Stepwise mutation of a minibinder against endoribonuclease YbeY

The target is the endoribonuclease YbeY from an Armatimonadota bacterium, and the site of interest spans a helix, several strands and the adjoining loops. The binder has 68 residues. All structures and binding effects here are computed estimates that only experiments could confirm.

Target sequence: MSLTISGPAHPKVNRRRLRALTKRLLQSEGKSPAAEVSLLLCNDSLIRELNGRYRGIDSATDVLSFPQDAPRLLGDVVISVETAERQASEYGVTVQEEVERLLAHGVLHLLGYDHESETEAEVMQAKEEALFAAEQGNEAQALHR

Starting binder sequence: PPPPLSPISIRILIAIFAIFEEEAEEDGRDGEERAIEILRQLAENGIISEEELESLISIFERYFNANQ

The target's helix runs through Ser45, Leu46, Glu49, Leu50, Arg53 and Tyr54. Its strands contribute Ser6, Ser38, Leu40, Phe66, Pro67, Asp76 and Val78, and its loops Gly7, Pro8, Gln68 and Leu73. Each step mutates the running best, initially the starting binder, which has no reliably modelled position on the target.

Step 1 combines I59F and Y63F in the binder's third helix, where neither original residue has contacts that can yet be assigned. Think of this pair as a predicted downgrade to binding. Adding an aromatic ring and removing a hydroxyl leaves the pose uncertain, so contacts cannot explain the loss. The starting binder is kept.

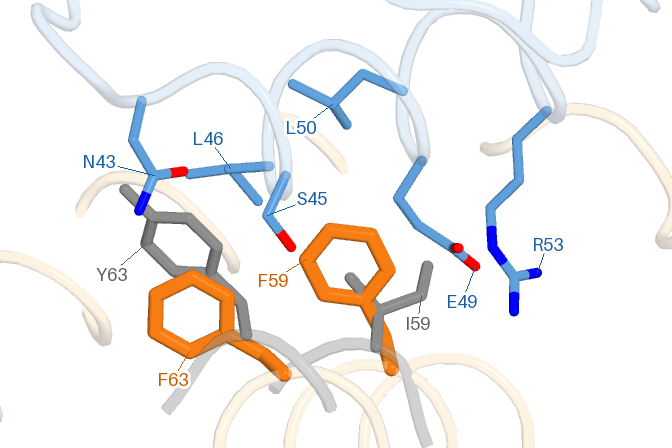
I59F and Y63F near target Leu46, Glu49 and Arg53, with old side chains in gray, new ones in orange and target residues in blue. Here and below, any dashes link polar atoms that lie close in one sampled model; the text counts only contacts that most of the models share.

Step 2 shortens two side chains, with E22D in the first helix and I59V in the third, again with no known contacts. When these enter the running best, predicted binding declines. The placement remains unresolved. Both replacements favor helices less than the originals, which might contribute, and neither is kept.

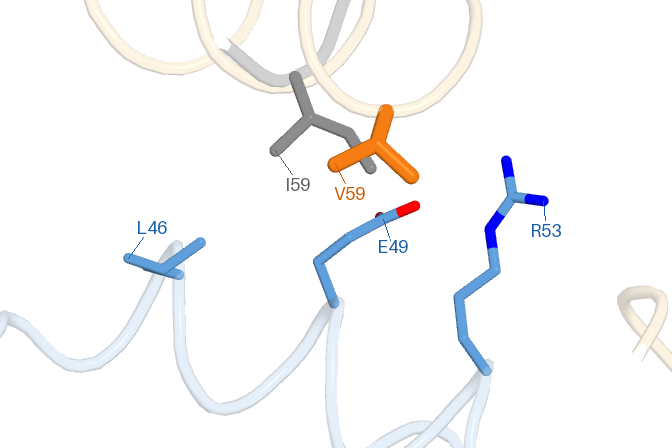
I59V beside target Leu46, Glu49 and Arg53.

Step 3 makes R11H in the first helix, where the arginine has no established partner. The status of R11H is improved predicted affinity, and it is carried forward. The binder now takes a defined pose, with His11 resting against target Leu73 and Asp76 and hydrogen bonding to the aspartate. A compact polar ring probably suits this spot better than a long, flexible side chain.

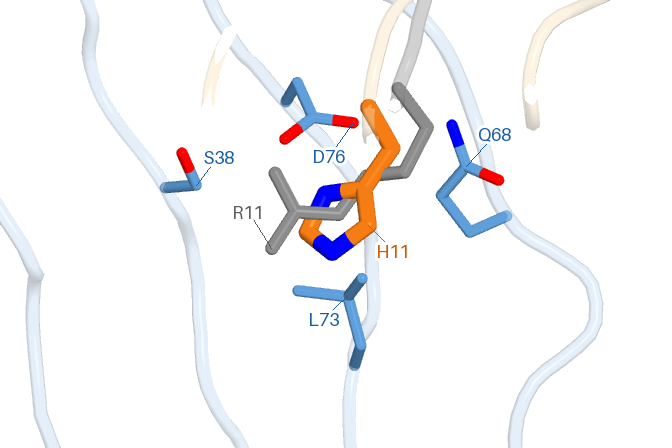
R11H among target Ser38, Gln68, Leu73 and Asp76.

Step 4 makes P2K in the binder's N-terminal loop, where the proline lies against target Arg53. In this binder, P2K does not appreciably alter predicted binding. Lys2 keeps that contact and forms a salt bridge with target Glu49, but its positive charge sits near Arg53, so attraction and repulsion may cancel. Binder Glu21 also loses contact with target Ser6. The mutation is set aside.

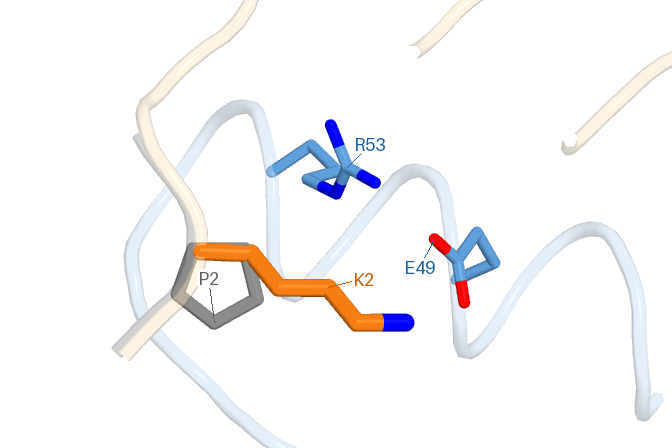
P2K beside target Glu49 and Arg53.

Step 5 makes G31S in the second helix, at a glycine with no consistent target contact. Think of G31S as neutral for predicted binding. The serine also stays clear of the target. Elsewhere, binder Tyr63 gains hydrogen bonds to target Ser45, including its backbone, without evident benefit. The running best is unchanged.

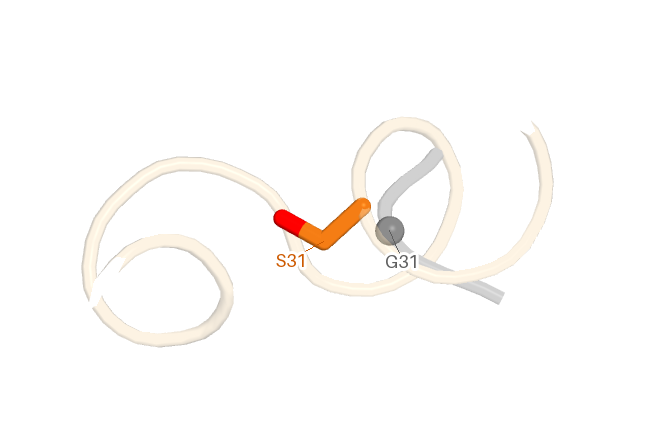
G31S, with no target residue near enough to draw.

Step 6 makes I14Y in the first helix, where the isoleucine sits against target Leu40 and Asp76. When I14Y is introduced, predicted binding falls sharply, and the binder no longer has a dependable pose. The likely reason is that a branched aliphatic side chain fits this strand surface, whereas a long aromatic one crowds it. Ile14 stays.

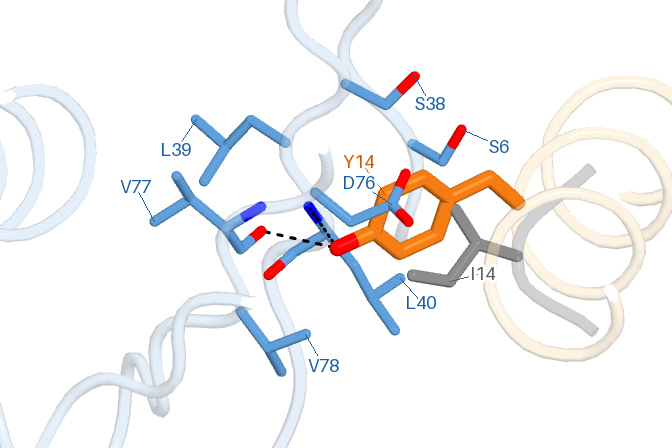
I14Y facing target Ser38, Leu40, Asp76 and Val78.

Step 7 makes L5A in the N-terminal loop. Leu5 leans on target Arg53, and the two share a backbone hydrogen bond. The status of L5A is greatly diminished predicted affinity, and it is discarded. The pose becomes uncertain. Alanine can make the same backbone bond, so the leucine's nonpolar bulk is probably needed to hold the loop against the arginine.

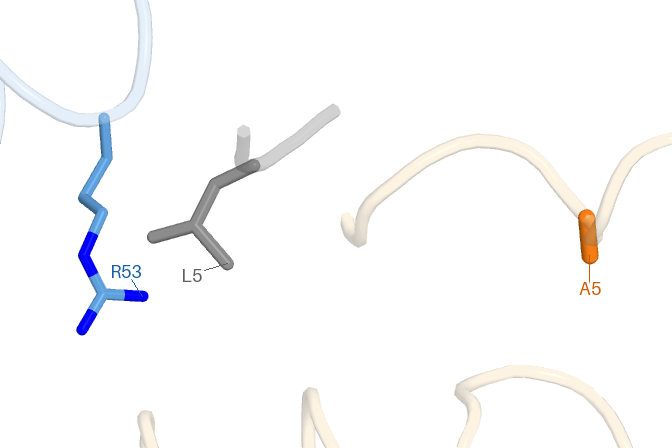
L5A, overlaid on the earlier pose, beside target Arg53.

Step 8 pairs L5T, at the same Arg53 contact, with F17Y in the first helix, where the phenylalanine touches target Leu46. In this binder, the pair strongly reduces predicted binding. No reliable placement emerges. Threonine, like alanine, lacks the reach of leucine and could account for the loss, so the effect of the added hydroxyl at position 17 is unknown. Both are dropped.

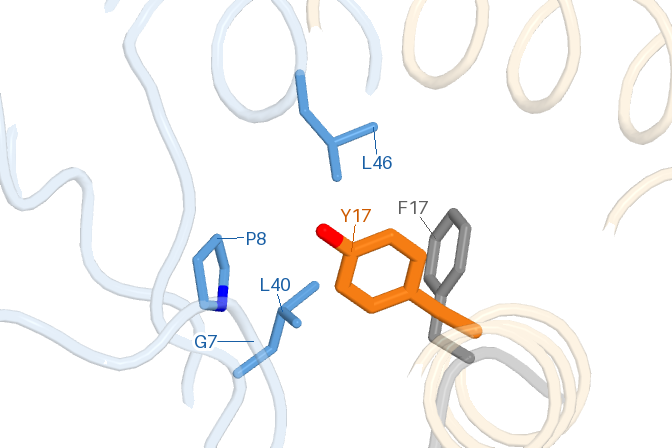
F17Y near target Gly7, Pro8, Leu40 and Leu46.

Step 9 combines P3D and P7M. Binder Pro3 only grazes target Arg53, while Pro7, in the first helix, rests on target Tyr54 and makes a backbone hydrogen bond to Gln68. Think of this pair as a downgrade to predicted binding. The pose is again ill defined. Removing two prolines may loosen the loop and the start of the helix, though their effects cannot be separated. Both prolines stay.

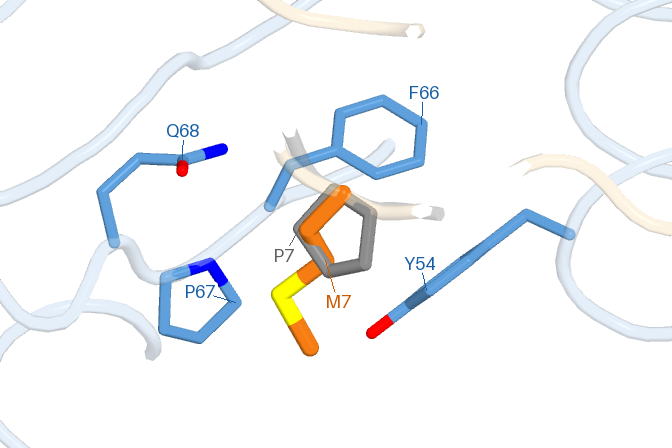
P7M beside target Tyr54, Phe66, Pro67 and Gln68.

Step 10 makes N67D near the binder's C-terminus, where the asparagine just brushes target Pro8. When N67D is introduced, predicted binding holds steady. The aspartate finds no lasting partner, and binder Glu21 loses its contact with target Ser6. The position seems too peripheral for the new charge to matter, and the mutation is not retained.

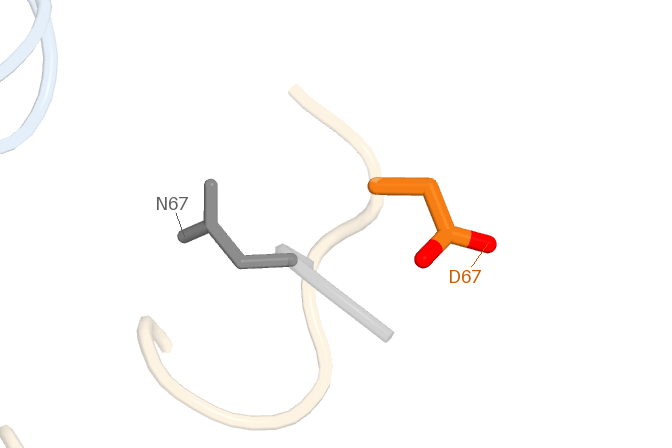
N67D, with the old binder overlaid on the new pose and no target residue close enough to draw.

Step 11 joins P3D, at the light Arg53 contact, with H11Y, replacing the histidine that touches target Leu73 and hydrogen bonds to Asp76. The status of this pair is much lower predicted affinity, and it is discarded. The binder cannot be placed with confidence. Tyrosine, like the original arginine, may be too long for position 11, but P3D could share the blame.

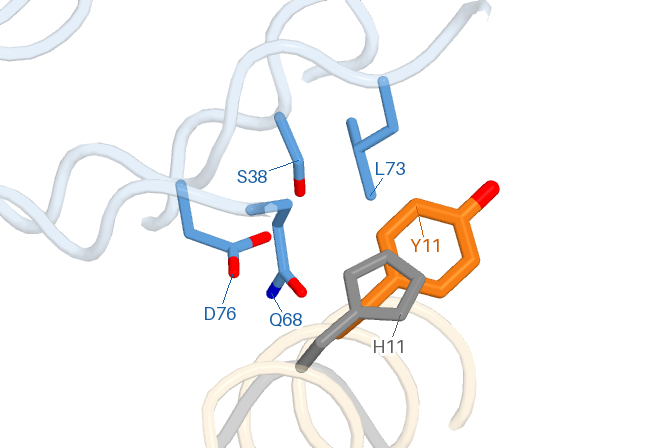
H11Y among target Ser38, Gln68, Leu73 and Asp76.

Step 12 makes Y63S in the third helix, where the tyrosine lies against target Cys42 and Leu46. In this binder, Y63S reduces predicted binding. Serine hardly reaches Leu46 and no longer touches Cys42, suggesting that a hydroxyl cannot replace the ring's cover of this nonpolar patch. Tyr63 stays.

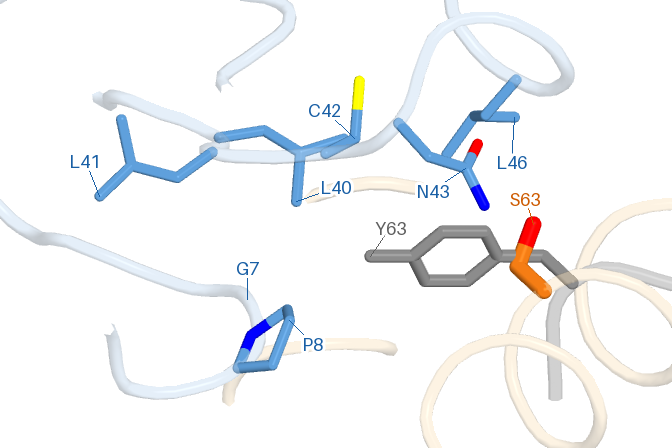
Y63S near target Leu40, Cys42 and Leu46.

Step 13 makes G31A at the second-helix glycine that lacks a regular target partner. Think of G31A as an upgrade to predicted binding, and it joins the running best. Alanine makes no lasting contact either, and binder Glu21 loses its contact with target Ser6, so the interface does not explain the gain. Alanine favors helices more than glycine or serine does and may steady the fold.

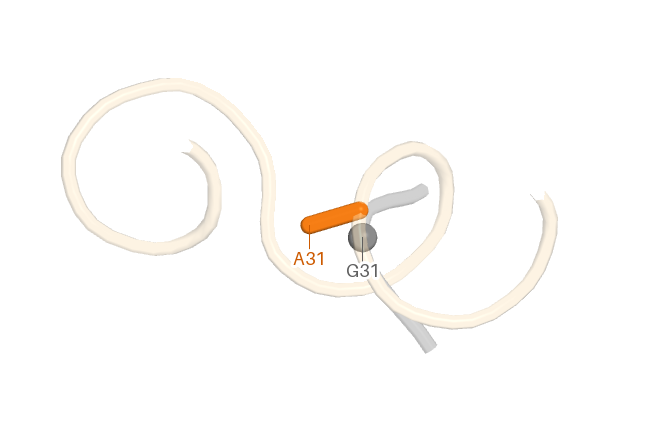
G31A, with no target residue within drawing distance.

Step 14 combines P2K with I8A in the first helix. Binder Pro2 touches target Arg53, and Ile8 makes only glancing contact with target Gln68. When both enter the running best, predicted binding improves, and both are kept. Lys2 lies along Arg53 and forms a salt bridge with Glu49, while Ala8 still just reaches Gln68. P2K alone was neutral before G31A was present, so the gain could reflect I8A, the new background or the combination.

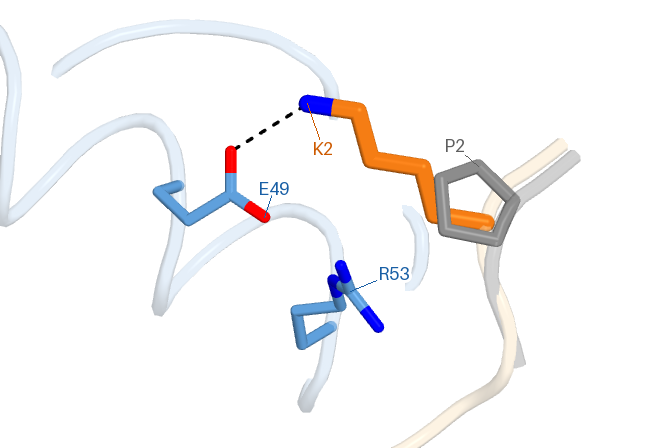
P2K next to target Glu49 and Arg53.

Step 15 pairs P4Y in the N-terminal loop with S58E in the third helix. The proline skims target Arg53, and the serine has no persistent contact. The status of this pair is improved predicted affinity, and both are carried forward. Tyr4 settles against target Tyr54, and Glu58 forms a salt bridge with Arg53. Aromatic packing and charge pairing are both plausible contributors, and this step cannot separate them.

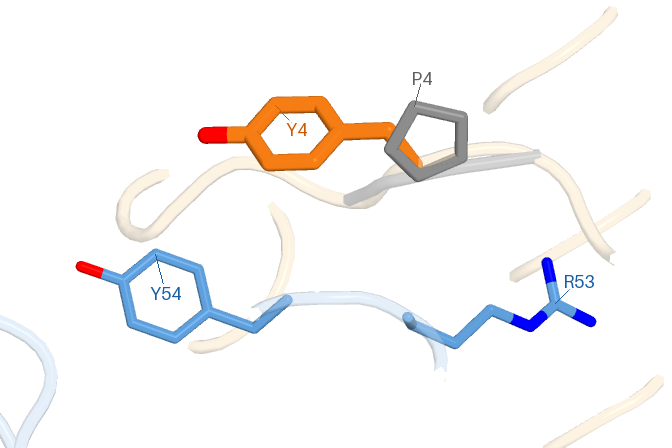
P4Y beside target Arg53 and Tyr54.

Step 16 makes A18S in the first helix, where the alanine lightly touches target Ser6. In this binder, A18S leaves predicted binding about the same. Serine makes a similarly faint contact, suggesting that either small residue fits. Binder Lys2 no longer has its charge close to target Arg53, but no benefit follows, and Ala18 is retained.

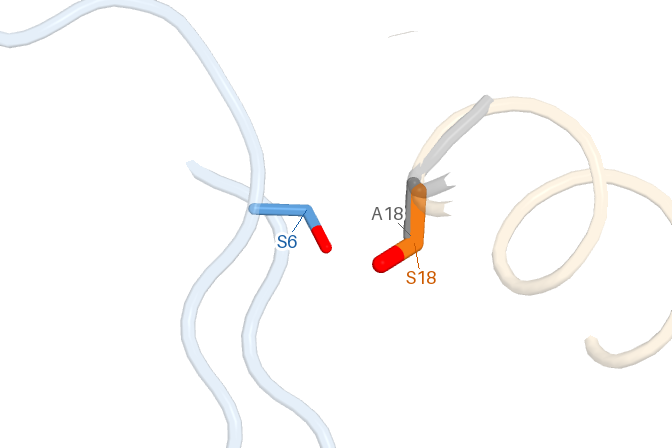
A18S beside target Ser6.

Step 17 makes Y4L, replacing the loop tyrosine that rests on target Tyr54. Think of Y4L as a predicted downgrade to binding. Leucine turns to target Arg53 instead, and binder Pro3 loses a backbone hydrogen bond to that arginine. The aromatic ring probably both engages Tyr54 and helps position the loop, and it is kept.

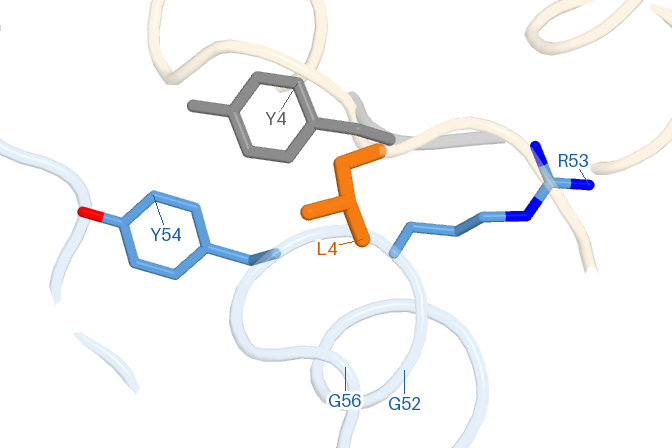
Y4L near target Arg53 and Tyr54.

Step 18 combines P7G and I14P in the first helix. Binder Pro7 contacts target Tyr54 and Phe66 and hydrogen bonds through its backbone to Gln68, while Ile14 touches target Leu40 and Asp76. When these are introduced, predicted binding declines steeply, and no trustworthy pose remains. Glycine removes a packing ring and a mid-helix proline is likely to distort the backbone, so either could be responsible. Neither is kept.

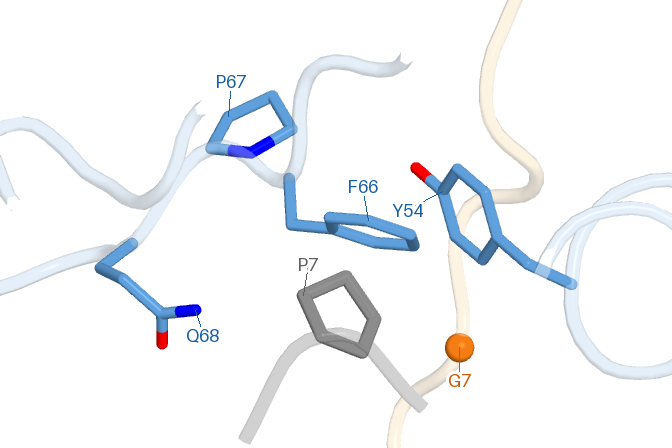
P7G, overlaid on the earlier pose, near target Tyr54, Phe66 and Gln68.

The overall best is the design from step 15, carrying P2K, P4Y, I8A, R11H, G31A and S58E. It is predicted to bind far better than the starting binder, with a confidently modelled interface.

Final binder sequence: PKPYLSPASIHILIAIFAIFEEEAEEDGRDAEERAIEILRQLAENGIISEEELESLIEIFERYFNANQ

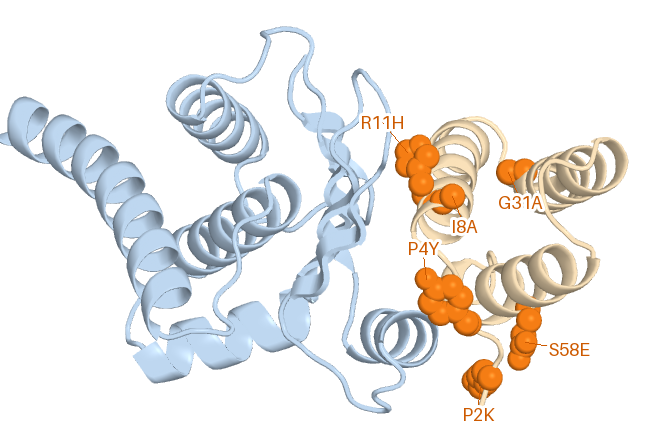
The final complex, with the target in pale blue, the binder in pale orange and side chains that differ from the start as orange spheres.

The predictions favor a binder that surrounds target Arg53 and Tyr54. Leucine at binder position 5 packs against the arginine, the backbones of positions 3 and 5 hydrogen bond to it, and an aromatic residue at position 4 meets the tyrosine. From the third helix, Ser55 adds a hydrogen bond to Arg53, Glu58 a salt bridge and Ile59 nonpolar contact. Binder Lys2 pairs with target Glu49, though it remains near the like charge of Arg53.

Along the first helix, the favored residues are a compact hydrogen-bonding histidine at position 11 for target Asp76 and an aliphatic isoleucine at 14 for Leu40. In the final model, binder Pro7 and Ile10 also cover target Phe66, Phe17 meets Leu40, and Glu21 hydrogen bonds to the backbone of Gly7. Binder Tyr63 and Phe64 cover target Leu46, with the tyrosine also hydrogen bonding to Glu49. Away from the interface, alanine is preferred at position 31.

The predictions argue against small side chains at binder positions 5 and 63, leucine at 4, arginine at 11 and tyrosine at 14. Replacing Pro3, Pro7 or Ile59, or placing tyrosine at 11 or proline at 14, also warrants caution, although those mutations were tested only in pairs.